A phenylalanine on a helix of the target, an MBL fold metallo-hydrolase from Solirubrobacterales, offers its ring to a nanobody binder, alongside a largely hydrophobic set of loops. All structures and binding outcomes here are computational estimates, and none has been measured.

Target: MQTIADGVILLPLAPRFGLNAYLIDDTVLVDTGMPFHHGRIRRLLEGRRLDRIVLTHAHIDHAGTVAHTSADHGAEVLCGAADLADLAAGVSPPIRLGQPLNPVQRAIVRYRPIRAVELKDGAEVGGGFVAVATRGHTPGHMSLWRESDRVLIAGDALFGVSTRLRTGVFPPPKVDQPDPESCRRSIQRLAELRPEIIAFGHGPPLVLDAAHQLSALNAALR

Starting nanobody: QVQLVESGGGLVQPGGSLRLSCAASGIDGDVIVTGWYRQAPGKQRELVARSINGITLEYADSVKGRFTISRDNDKSTVYLQMNSLKPEDTAVYYCNILEIDYVPPKITESWGQGTQVTVSS

Backbone model:
Amino acid sequence: MQTIADGVILLPLAPRFGLNAYLIDDTVLVDTGMPFHHGRIRRLLEGRRLDRIVLTHAHIDHAGTVAHTSADHGAEVLCGAADLADLAAGVSPPIRLGQPLNPVQRAIVRYRPIRAVELKDGAEVGGGFVAVATRGHTPGHMSLWRESDRVLIAGDALFGVSTRLRTGVFPPPKVDQPDPESCRRSIQRLAELRPEIIAFGHGPPLVLDAAHQLSALNAALR
Amino acid sequence: QVQLVESGGGLVQPGGSLRLSCAASGIDGDVIVTGWYRQAPGKQRELVARSINGITLEYADSVKGRFTISRDNDKSTVYLQMNSLKPEDTAVYYCNILEIDYVPPKITESWGQGTQVTVSS
């Protein structure tokens, strides 16, 4: 566990920040890992009671334990509208459109279904954070923004590690961009916030010159 | 590099039990699928048991109710508990895993070298 900002704790779920969740004010969980992370999440949350779970998106590595974790705490689940159907079906949104999946691949992308409440752009989620619509990686992708100390929980709208394993701020890998133009516009929207801290679904948090690095990335994508 | 080493095979009488172990080393990612396959002489390799994401369990019809796939707490060892063994369970048993990496998303498959199970009076 690592405190990255006031009331914000990074929950590492895979080695080398390969997959992250976040805890806000000990009561709001942001993302829930893979299905097999349920035991680890319970241990990380020991002694805490969640009011709310906020999903950045419905991919299995972020929504994997949402049904079990919600049941453990009686927590309300929120997710962007365009991802709600995939949550209700318990199926990861597609990464590569039009590609048939073999039976094992179809099973890998399934998780326990849940019906979540719509998270709207601008909605307050706790700890001073508001939702920011950042579609592209998935149709309903949401980032969380706290203006008072300029903390961004980006989800997968931004990556903190490149495909060459360099740390920093990067766009989603190309294979993770089913809608590349929306991904680019979402990055532009986040760059305009000028965050002081960027927390990612994948990669270590960026705490040094974050606004400048994100502005440079945005300029390079034009 | 991932290496899988099966153990616990051997000769057993019909109705007996064996517990197969698969020790995994060199795992760098998360294990999303664990499985056991078997191959009898002159036959194709067939699925015996598979665990997907730790929540979906699949068994061949011929072993349902008799075999149980499991893992230890540190997830480095995969087990196959085989009860009520029959002569038709005689085969080489292979351990199989799929690993996932998240950046970029990648699935890597690994196989063990196998362990012999012989069910004979």

Numbering is sequential along each chain, not by an antibody scheme. That phenylalanine is target Phe36. Each variant is compared with its parent, the best design so far.

The first variant combines binder mutations Asp30→Glu and Tyr102→Met, and is expected to reduce affinity sharply. In the parent, CDR1 Asp30 rests on target Phe36, while CDR3 Tyr102 lies against target Ala14, Gly18, Leu19, Met34, Asp61 and His202. Flexible methionine may fill that space poorly, but the variant cannot be docked reliably and neither mutation is isolated.

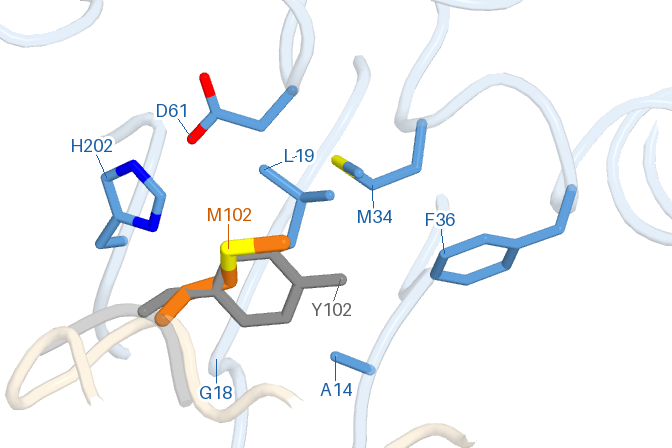
Tyr102→Met near target Leu19, Met34, Asp61 and His202, with the old side chain gray, the new one orange and target residues blue. Each close-up shows one of several predicted models, with close polar atoms joined by dashes; the text counts only contacts that most of the models share.

Asn53→Trp with Tyr102→His is also expected to reduce affinity greatly. CDR2 Asn53 originally touches target Pro35 and hydrogen bonds to the backbone of target Ile108. Tryptophan could crowd that spot, and histidine offers less ring surface than tyrosine, though the binding mode is too uncertain to tell.

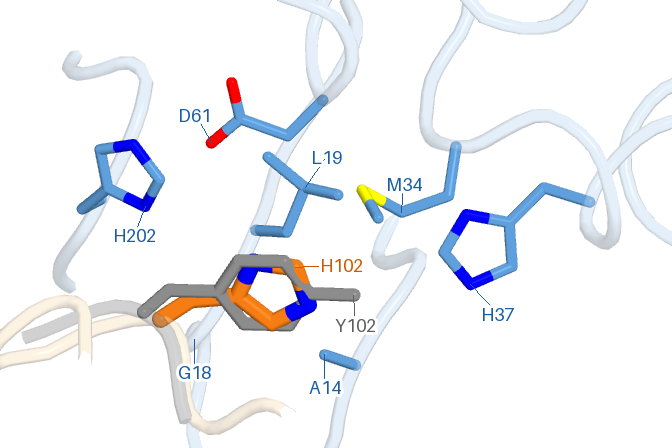
Tyr102→His among target Ala14, Leu19, Met34, Asp61 and His202.

For Val31→Arg with Val103→Asn, a large drop in affinity is predicted. CDR1 Val31 only grazes target Phe36, whereas CDR3 Val103 sits against target Phe159, Val161 and His202. No dependable pose emerges, but a polar amide plausibly suits that mostly nonpolar patch badly.

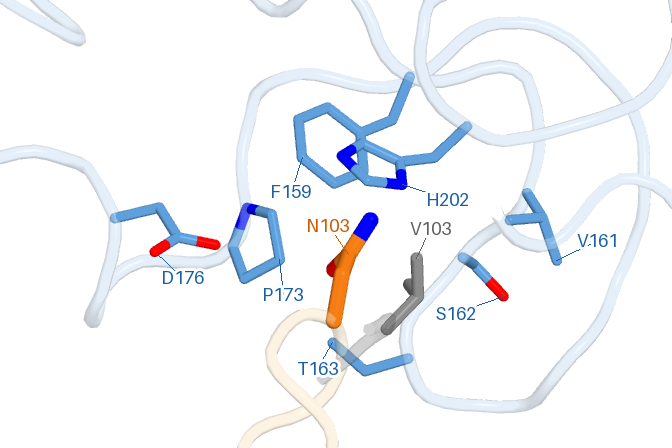
Val103→Asn, laid onto the parent's pose, near target Phe159, Val161 and His202.

Asp28→Glu is expected to leave affinity essentially unchanged. The CDR1 aspartate forms a salt bridge with target Arg16, while the longer glutamate merely brushes target Pro15. The bridge therefore seems dispensable in this parent.

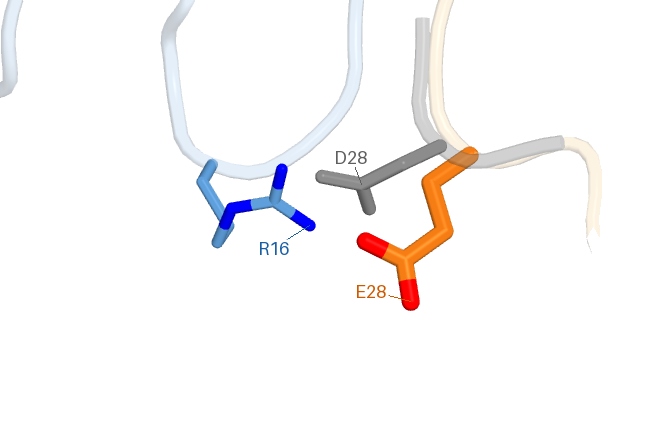
Asp28→Glu beside target Arg16.

Pairing Asn53→Glu with Tyr102→Phe is expected to reduce affinity. Glutamate cannot donate a side-chain hydrogen bond to the backbone of target Ile108, and phenylalanine removes a hydroxyl from a pocket that includes polar target Asp61 and His202. Either could matter, as the variant's placement is unresolved.

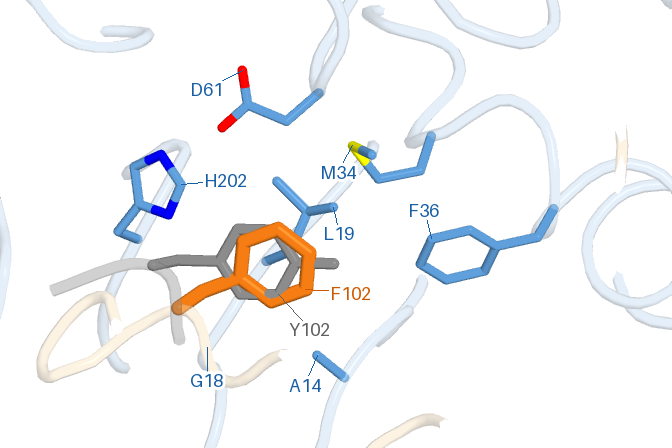
Tyr102→Phe near target Leu19, Met34, Asp61 and His202.

Asp30→Tyr and Pro105→Ala together bring a steep fall in predicted affinity. They put a bulky ring where the binder meets target Phe36 and remove a CDR3 proline lying on target Val175 and Asp176. Without a trustworthy model of the complex, the cause stays open.

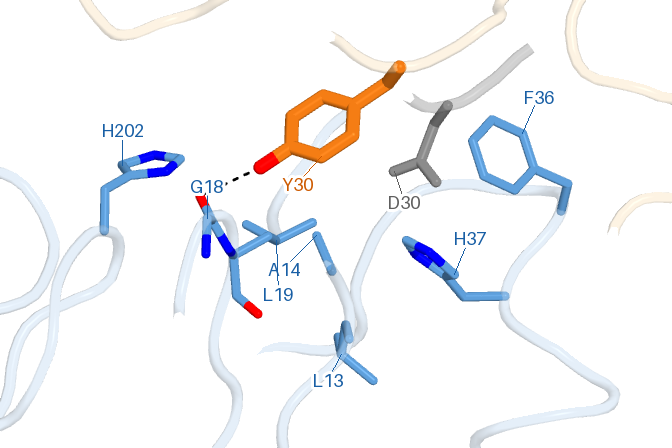
Asp30→Tyr near target Ala14, Phe36 and His37.

With Asp28→Trp, little change in affinity is expected. Tryptophan gives up the salt bridge but lies against target Arg16, with a backbone hydrogen bond to it. These contacts may offset the lost charge pair.

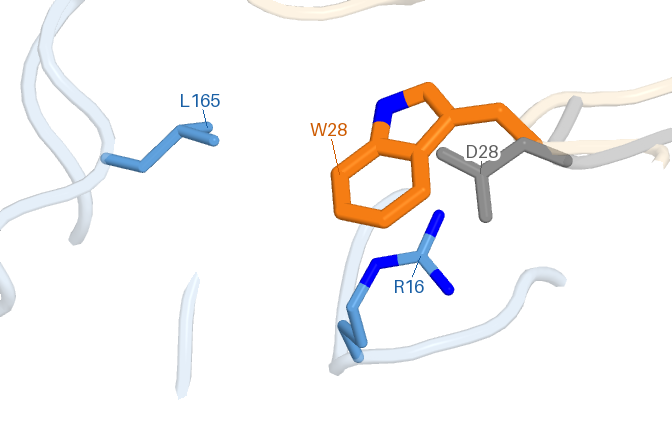
Asp28→Trp with target Arg16 and Leu165.

The combination of Ile32→Leu and Asn53→Ala is expected to enhance affinity. CDR1 Leu32 keeps isoleucine's contacts with target Phe36 and Ile108. Ala53 gives up the hydrogen bond and only skims those two residues, while binder Ile52 leaves target Ala107 and Ile108. The contacts do not explain the gain, although leucine may fit better beside a smaller neighbor. This variant becomes the parent.

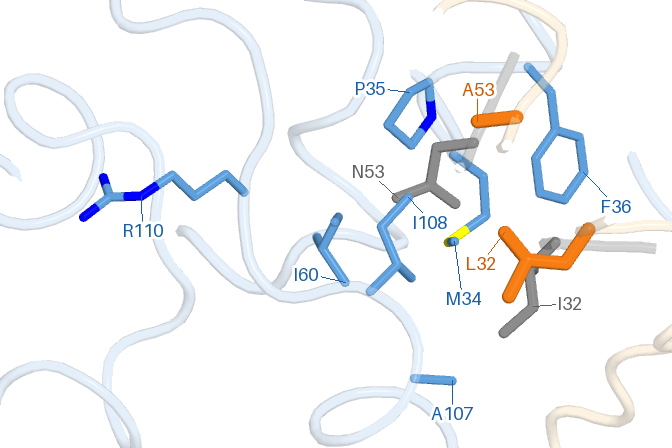
Ile32→Leu and Asn53→Ala near target Pro35, Phe36 and Ile108.

Val103→Ile is expected to reduce affinity. Both side chains meet target Phe159, Val161 and His202, so the extra carbon finds no new partner, and the contacts give no clear reason for the loss.

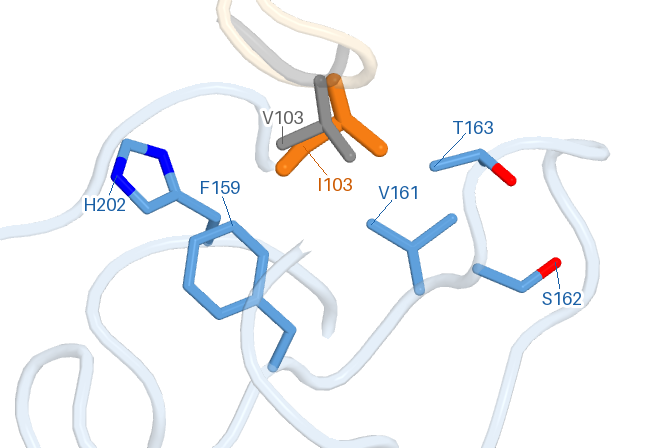
Val103→Ile against target Phe159, Val161 and His202.

Affinity is likewise predicted to fall with Asp28→Leu plus Leu32→Gly. Leu28 loses the salt bridge and backbone hydrogen bond to target Arg16, and Gly32 hardly reaches target Phe36 and Ile108. Binder Val33 and Arg50 gain contact with target Val104, but other contacts lapse. Since position 28 tolerated earlier changes, removal of the Leu32 side chain is the likelier cause.

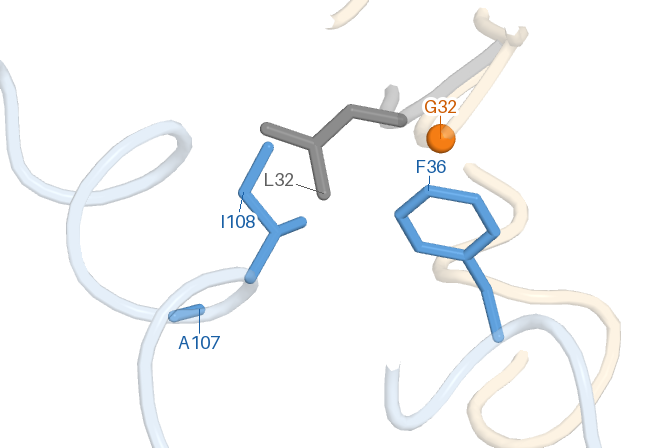
Leu32→Gly near target Phe36, Ala107 and Ile108.

Pro105→Met is expected to enhance affinity. In this parent the proline touches target Asn102, Pro103 and Val175, whereas methionine reaches target Asp61. Binder Val33, Ile52 and Pro104 also gain contacts with target Val104, Pro103 and Val175, respectively, while binder Ile55 leaves target Pro35. The longer, flexible side chain may let the loops settle more closely, and the mutation is carried forward.

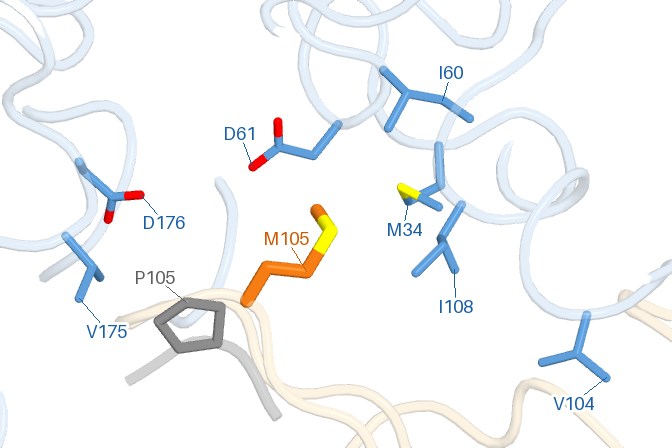
Pro105→Met near target Ile60, Asp61, Val104 and Val175.

Repeated in the new parent, Val103→Ile should have no appreciable effect on predicted affinity. Its partners remain target Phe159, Val161 and His202. Isoleucine thus offers no advantage in either background, and valine stays.

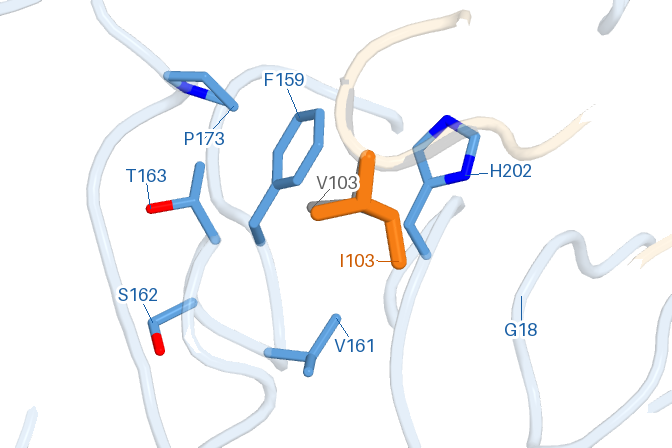
Val103→Ile in the Met105 parent, beside target Phe159, Val161 and His202.

Gly29→Thr together with Ile100→Leu is expected to enhance affinity. CDR1 position 29 stays peripheral, with threonine just touching target Pro15. In CDR3, Leu100 presses against target Met34, Phe36 and Ile108, which isoleucine scarcely reached. Branching farther from the backbone probably suits this hydrophobic cluster, though threonine may also contribute. Both mutations enter the parent.

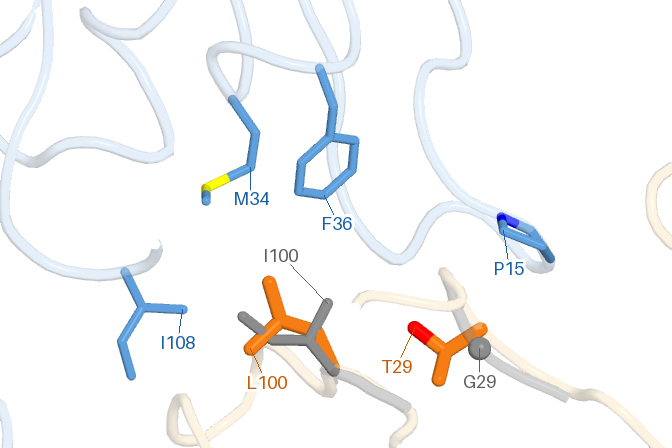
Gly29→Thr and Ile100→Leu with target Pro15, Met34, Phe36 and Ile108.

Arg50→Ser with Leu100→Gln is expected to reduce affinity substantially. CDR2 Arg50 lightly touches target Pro103 and Val104, and serine makes no lasting contact. Gln100 keeps target Met34 but loses Phe36 and Ile108. The binder shifts, and its Val33 and Ile52 part from target Val104 and Pro103. A polar group in the hydrophobic cluster is a plausible cause, though the serine may share responsibility.

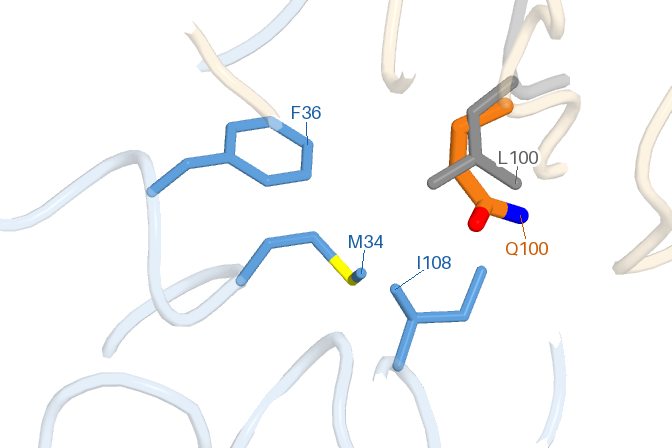
Leu100→Gln near target Met34, Phe36 and Ile108.

For Asp28→Ser with Asp30→Gly, the expected reduction in affinity is large. Ser28 has a backbone hydrogen bond to target Arg16 in place of the salt bridge. Asp30, which now rests on target Ala14 and Phe36 and hydrogen bonds to His37, gives way to a glycine that only grazes target Pro15. New contacts from binder Ile55 and Tyr102 evidently do not compensate. The earlier tolerance at position 28 points toward Asp30, without proving it.

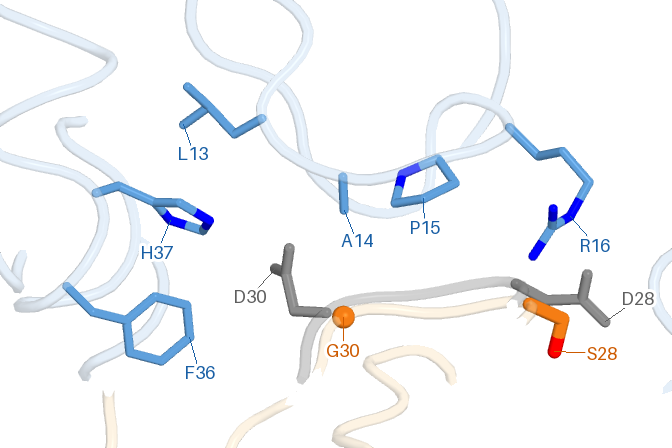
Asp28→Ser and Asp30→Gly near target Ala14, Arg16, Phe36 and His37.

The best design carries Gly29→Thr, Ile32→Leu, Asn53→Ala, Ile100→Leu and Pro105→Met. Its interface is modelled with confidence, and it is expected to bind far more tightly than the starting nanobody.

Final nanobody: QVQLVESGGGLVQPGGSLRLSCAASGIDTDVLVTGWYRQAPGKQRELVARSIAGITLEYADSVKGRFTISRDNDKSTVYLQMNSLKPEDTAVYYCNILELDYVPMKITESWGQGTQVTVSS

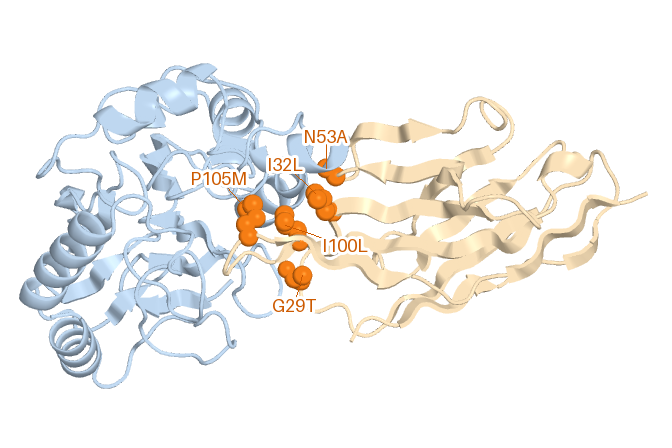
The final complex, with the target pale blue, the binder pale orange and side chains that differ from the start as orange spheres.

The predictions favor nonpolar side chains around target Met34, Phe36 and Ile108, supplied by binder Leu32 and Leu100 with a small Ala53 alongside. In CDR3 they favor Tyr102 in the pocket between target Leu19, Asp61 and His202, a compact Val103 against target Phe159 and Val161, and methionine over proline at 105. Binder Asp30 appears worth keeping for its hydrogen bond to target His37, while position 28 seems more permissive. The changes to avoid are glycine at 30 or 32, polar residues at 100 or 103, and replacement of Tyr102, although each of these was tested only alongside another mutation.